Nanobody variants against a cupin domain

The nanobody covers a patch of strands and adjoining loops on the (S)-ureidoglycine aminohydrolase cupin domain-containing protein from Betaproteobacteria. This surface mixes acidic, basic and hydrophobic side chains with the exposed backbone of glycine-containing loops. All structures and outcomes here come from computation, with no affinity measured.

Target sequence: MGIRIIKQSEDLQGLEAQGPVGRPLGEPVAQMCGVDVALAGAGSNDCGIWECTPGRFRRQIDNAEVMHILSGACTFTPEGGEPLQIAAGDTLFFPSHTVGVWEISETLRKVYVVFALR

Starting nanobody: EVQLVESGGGLVKPGGSLRLSCAASGFAISDYVMAWFRQAPGKEREFVSAIKDTGGTVYARSVKGRFTISRDNAKNSLYLQMNSLRAEDTAVYYCAATPAERWGALKNDFRYWGQGTLVTVSS

Backbone model:
């Protein structure tokens, strides 16, 4: 009880649709799906698998996030910064209060952990 | 001060219907993704449904076809019509709000939360 195993996470089927991104910047409009893994005692923290189809969109992330990219490719351009090239195999460490633009070029799948910093 | 206040919870028999309301103050819901989450006894809070500022809706698989989310921007209010209720729908239901650029269906994506209203489905 309590331990969850997602075998072959890159190949996981049946992710739950979450609809289009909140602030699309043109077409195509990126579509999200995923699975949130419920762990006892997590409180407001989240972890799971997320997938997003191609498109450009603005995103604000108030808490810290660790992401490991299982497949796909994108750029993330932090507000006021230079584009960061991101591909499968990369691990991202986002500080709290990150704002910027994602441009997904190949459907991106990631493992994520979102958590609050004090 | 931002507040979200849920109402309309109560006791209902399986197969029945109930309508939840959430009154928002301190901000205009027209610019926000509004959502319902729920937390059953002994379980973690889970996503139920969202309605985007543009009107598009998202439903968890477990409620799709039975629940309908709606909003009334003029009344600054969010609603959840729950039909064909089942015992597993018993939970505290929470209203939540977040700017569209934060939307992602996770608890962590939502900035504002209500205190919840209890729905009990029992025979």
């Amino acid at each position: 009880m309590g331990i969850r195993i997602i075998k072959q996470s890159e190949d996981l089927q049946g992710l739950e649709a979450q609809g289009p991104v909140g602030r699309p910047l043109g077409e195509p409009v990126a579509q999200m799906c995923g699975v949130d893994v419920a762990l006892a005692g997590a409180g407001s923290n989240d972890c799971g698998i997320w997938e997003c189809t191609p498109g450009r969109f603005r995103r604000q992330i108030d808490n810290a996030e660790v992401m490991h990219i299982l497949s796909g490719a994108c750029t993330f351009t932090p507000e006021g910064g230079e584009p960061l090239q991101i591909a499968a195999g990369d691990t991202l460490f986002f500080p709290s209060h990150t704002v910027g633009v994602w441009e997904i070029s190949e459907t991106l799948r990631k493992v994520y952990v979102v958590f609050a910093l004090r | 001060e931002v507040q979200l206040v849920e109402s309309g919870g109560g006791l209902v028999k399986p197969g029945g219907s109930l309508r939840l309301s959430c009154a928002a103050s301190g901000f205009a819901i027209s610019d926000y993704v509004m959502a319902w989450f729920r937390q059953a006894p002994g379980k973690e809070r889970e996503f139920v449904s969202a309605i985007k500022d543009t009107g598009g809706t998202v439903y968890a698989r477990s409620v799709k076809g039975r629940f309908t989310i709606s909003r009334d921007n003029a009344k600054n209010s969010l609603y959840l019509q729950m039909n064909s209720l089942r015992a597993e729908d018993t939970a505290v239901y929470y209203c939540a709000a977040t700017p569209a650029e934060r939307w992602g269906a996770l608890k962590n994506d939502f900035r504002y939360w209500g205190q919840g209203t209890l729905v009990t489905v029992s025979s």

Residues are numbered sequentially along each chain, without an antibody scheme. The binder's CDR3 supplies most of the starting contacts, reaching target R23, D46, R59, D62, Y112 and V114. CDR2 lies against target Q18 and P20, while framework residues E44 and R61 meet the target around L39 and E16, respectively.

The first mutant combines L106R and N108T, for a large predicted gain over the start. Binder L106 rests on target D46 and Y112. Arginine keeps the Y112 contact and adds a salt bridge to target E65, despite lying near the target's positive R59 and K110. At binder position 108, threonine gives up asparagine's hydrogen bonds to target S44 and N63, but bonds its side chain to D46 and stays against V114. Either mutation could account for the gain, and both are carried forward.

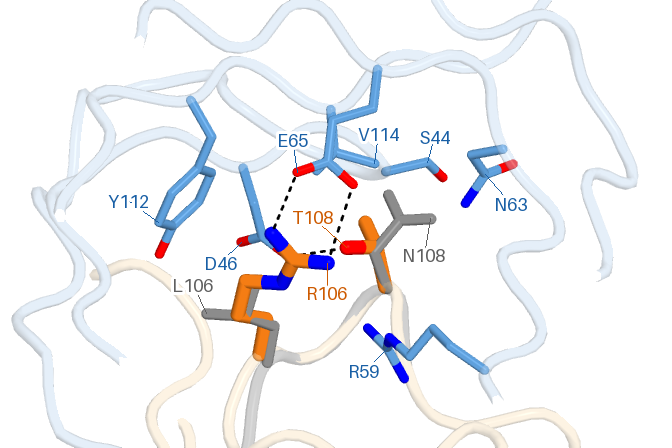
N108T and L106R, with old side chains in gray, new ones in orange and target residues, including D46, E65, Y112 and V114, in blue. Here and below, any dashes link polar atoms that lie close in one sampled model; the text follows the consensus of the predictions, so the two can differ.

With D53N, predicted binding is greatly reduced from the best design so far. Binder D53 forms a salt bridge with target R23, whereas asparagine finds no lasting contact. Binder K107 also loses its hydrogen bond to the target G43 backbone. Aspartate and asparagine are similar in size, so the negative charge is probably what matters, and D53 stays.

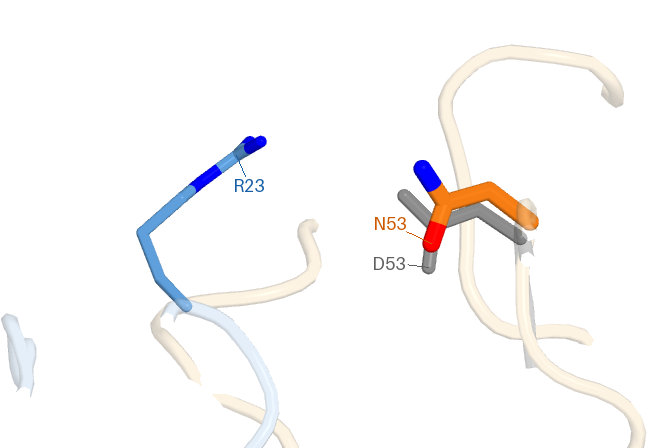
D53N beside target R23.

The E101R and T108Y mutant is expected to be a much weaker binder. Binder E101 pairs with target R23, and binder T108 fits against target N45, D46 and V114. The mutant cannot be placed reliably, so its contacts are unknown. Repulsion from R23 and crowding by the tyrosine ring are both plausible, and neither mutation is kept.

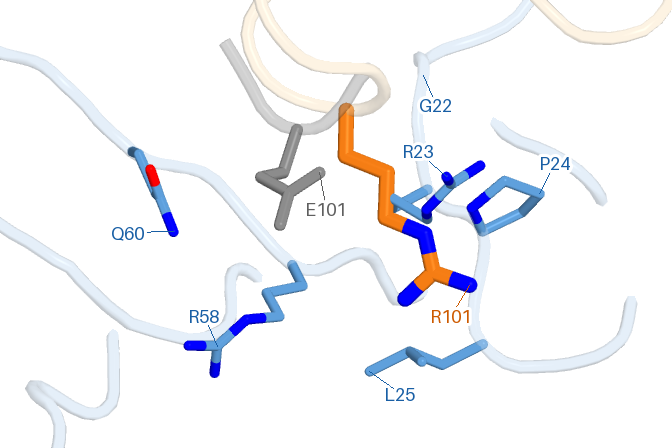
E101R laid onto the earlier design's pose, near target R23, R58 and Q60.

T108H alone brings a large predicted loss. Histidine still hydrogen bonds to target D46 and touches V114, but lacks threonine's backbone bond to D46 and its contact with N45. The salt bridge from binder R106 to target E65 also disappears, as do contacts from binder E44 to target A40 and G41. The larger ring may shift the binder on the surface.

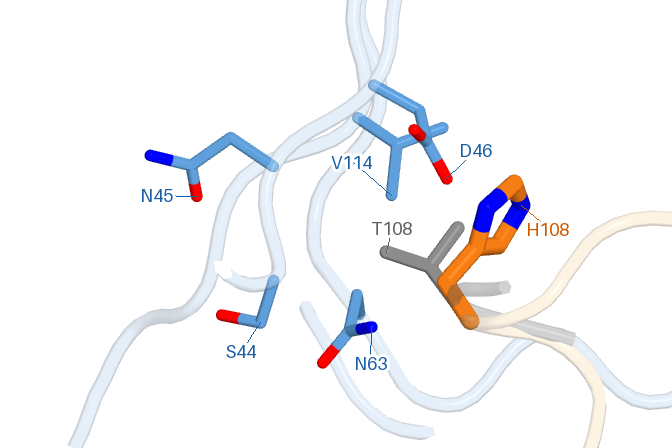
T108H among target N45, D46 and V114.

Predicted binding also falls sharply with T108I. Isoleucine touches target S44, D46, N63, V114 and F115, but has no hydroxyl to bond with D46. Binder E44 again lets go of target A40 and G41, and binder W103 loses its backbone bond to target R59. Wider packing apparently cannot replace a small polar group beside an aspartate, so T108 remains.

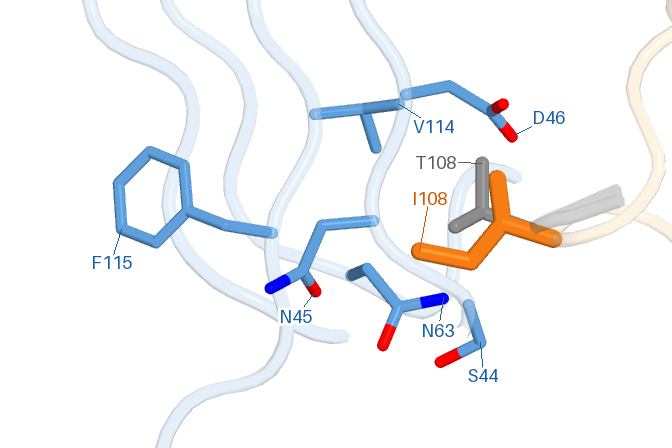
T108I with target D46, N63, V114 and F115.

Together, D53K, E101D and W103N give a large predicted loss and are set aside. In the best design so far, binder D53 and E101 both pair with target R23, while binder W103 lies on target G22 and M32. No dependable pose emerges for the mutant. Reversing one charge, shortening the other acidic side chain and removing the aromatic ring could each contribute.

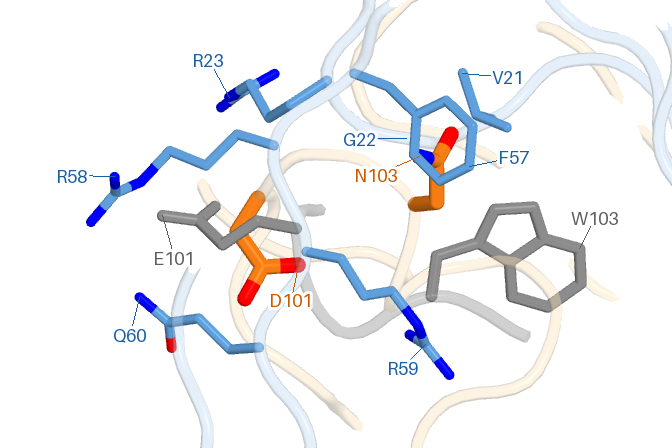
W103N and E101D laid onto the earlier design's pose, near target G22, R23, R59 and Q60.

R102N improves predicted binding and becomes part of the best design so far. Asparagine replaces arginine's salt bridge to target D62 with a hydrogen bond, keeping the backbone bond to target R59 and the packing against Q60. Binder R111 already offers D62 a positive partner, so a short neutral side chain may suit a spot so close to the target's own arginines.

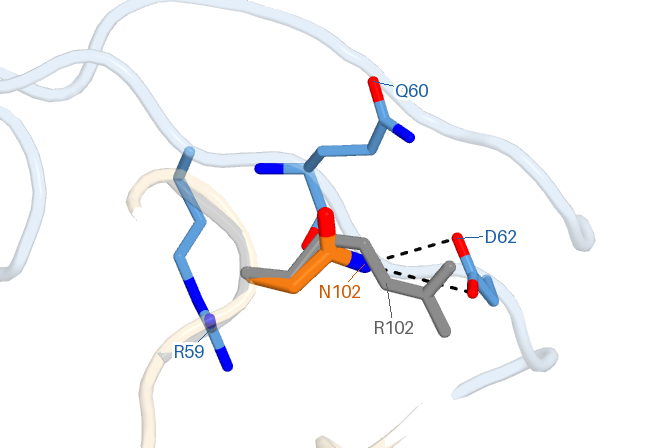
R102N beside target R59, Q60 and D62.

A mutant carrying N102K, A105Q and T108R is expected to bind far more weakly. It replaces compact binder residues that meet target D62, Q18 and D46, respectively, with longer ones. Its placement is too uncertain to reveal new contacts. Crowding at position 108 would agree with the histidine result, but the effects cannot be separated, and all three mutations are dropped.

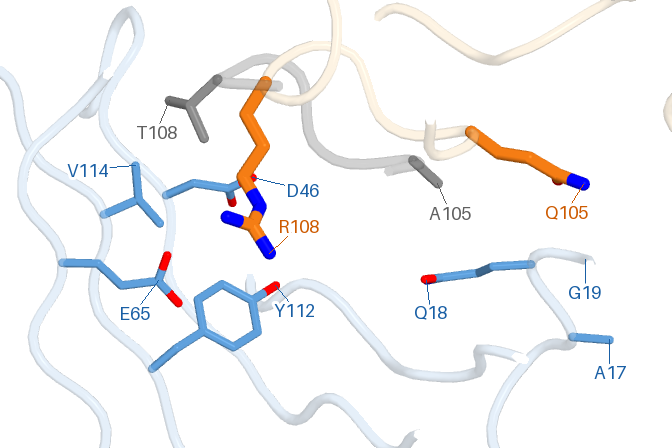
T108R and A105Q with target Q18, D46, E65 and V114.

For E101H, K107M and T108R, predicted binding is again greatly reduced, and none is retained. The mutations remove the charges that pair binder E101 with target R23 and binder K107 with target D46, along with the threonine hydroxyl that also binds D46. Without a trustworthy model of this complex, these remain only possible causes.

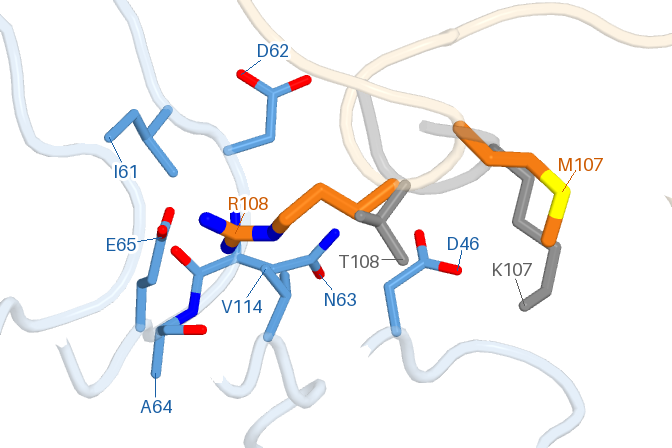
T108R and K107M laid onto the earlier design's pose, near target D46, N63, E65 and V114.

Combining E101S, K107R and R111Y produces a large predicted loss. Binder S101 keeps the backbone bond to target Q60, binder R107 still bonds to the backbone of target G43 and N45, and binder Y111 hydrogen bonds to target Q60 and D62. However, the original residues' salt bridges to target R23, D46 and D62 all vanish, as do binder T108's hydrogen bonds to D46. These losses probably add up, and the best design so far stands.

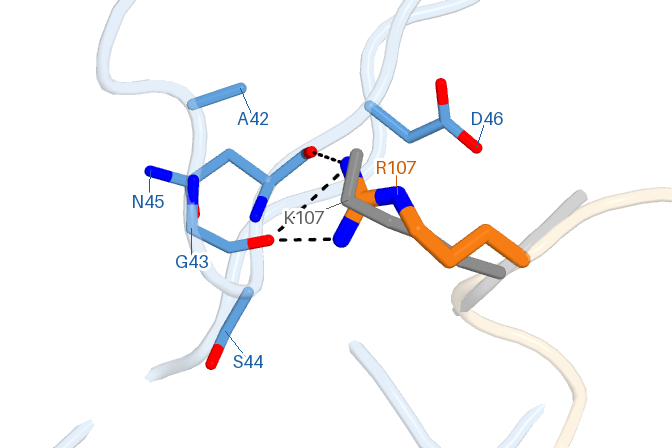
K107R beside the target stretch from A42 to D46.

The I29V, K52L and G56T mutant is expected to be a stronger binder. Binder K52 touches target P20 and bonds to its backbone, whereas leucine only grazes it. Binder T56 now rests on that proline, where glycine has no regular contact. Binder position 29 has no consistent target partner before or after. The new packing may help, though no mutation can be credited alone, and all three are carried forward.

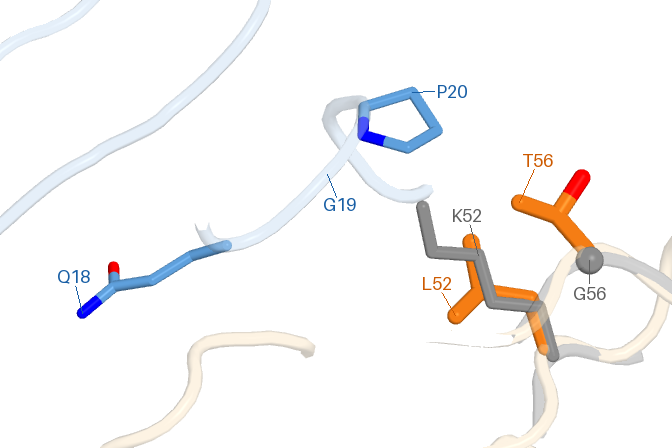
K52L and G56T near target Q18, G19 and P20.

W103F leaves predicted binding essentially unchanged. Phenylalanine preserves the packing on target G22 and M32 and the backbone bond to R59, while giving up tryptophan's hydrogen bond to target P20 and its contact with V21. A smaller aromatic ring seems sufficient, but brings no advantage, so W103 stays.

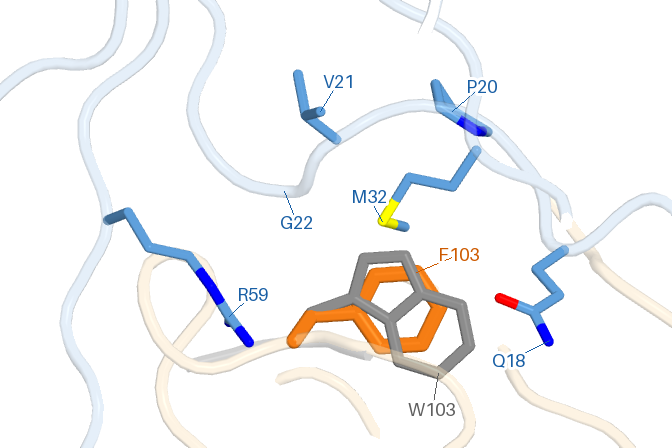
W103F among target P20, V21, G22, M32 and R59.

Pairing T108K with D109K greatly reduces predicted binding. Binder K108 reaches the target G43 backbone but lacks threonine's side-chain bond to D46. Binder K109 contacts target S44, N63 and V114 in place of aspartate's salt bridge to R59. Binder W103 also loses its bond to R59, while binder R106 gains a salt bridge to target E16. The new contacts apparently do not compensate, and neither lysine is adopted.

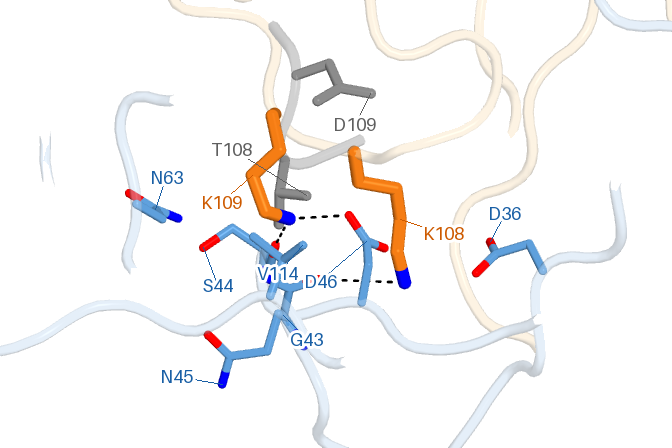
T108K and D109K with target G43, S44, D46, N63 and V114.

After K107N, predicted binding is about the same. Asparagine retains the backbone hydrogen bond to target D46, but loses lysine's salt bridge to that residue and its bonds to target G43 and N45. The contacts do not explain why this costs so little. K107 is kept.

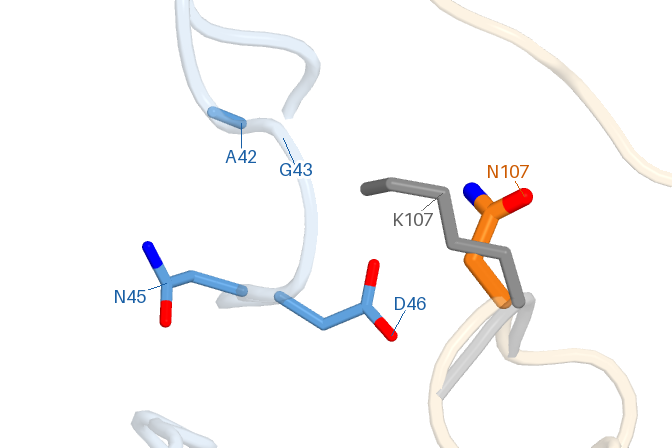
K107N beside target G43, N45 and D46.

L52F, V58I and R106Y together give a predicted loss. Binder F52 packs against target P20, and binder I58 keeps valine's contact with target Q18. Binder Y106 touches target W50, I61, E65, Y112 and V114, exchanging the E65 salt bridge for hydrogen bonds to E65 and K110. Nearby, binder W103 loses its contacts with target P20 and V21 but gains a backbone bond to G22. The missing charge pair or a shifted loop may outweigh the added packing, although the three mutations are not separated.

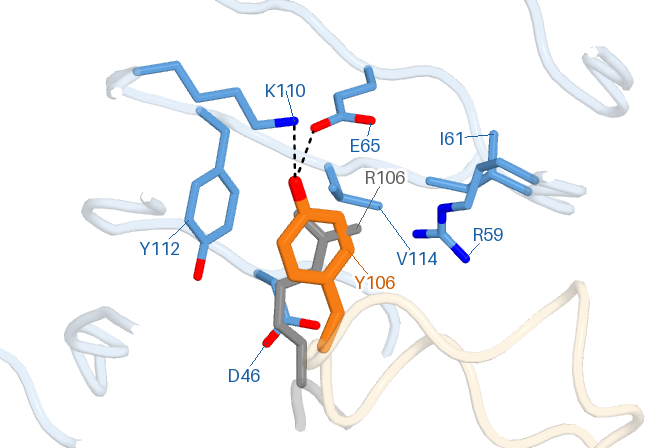
R106Y among target I61, E65, K110, Y112 and V114.

The best design overall carries I29V, K52L, G56T, R102N, L106R and N108T. Its interface is modelled with confidence, and it is expected to be a much stronger binder than the start.

Final nanobody: EVQLVESGGGLVKPGGSLRLSCAASGFAVSDYVMAWFRQAPGKEREFVSAILDTGTTVYARSVKGRFTISRDNAKNSLYLQMNSLRAEDTAVYYCAATPAENWGARKTDFRYWGQGTLVTVSS

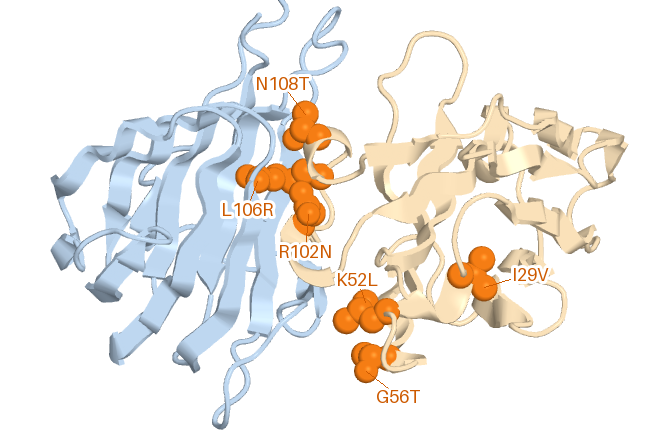
The final complex, with the target in pale blue, the binder in pale orange and side chains that differ from the start as orange spheres.

The predictions favor an interface carried by CDR3 and supported by CDR2. Single mutations give the clearest guidance: an acid at binder 53 for target R23, a small polar threonine at 108 for target D46 and V114, and asparagine over arginine at 102 beside target Q60 and D62. Binder 103 accepts tryptophan or phenylalanine against target G22 and M32, and binder 107 accepts lysine or asparagine.

Combined mutations suggest, less firmly, arginine at binder 106 for target E65, threonine at 56 against target P20, acids at 101 and 109 near target R23 and R59, and arginine at 111 for target D62. The predictions argue against bulky or purely hydrophobic side chains at binder 108, against removing or reversing the acids that face target arginines, and against trading polar contacts for more packing.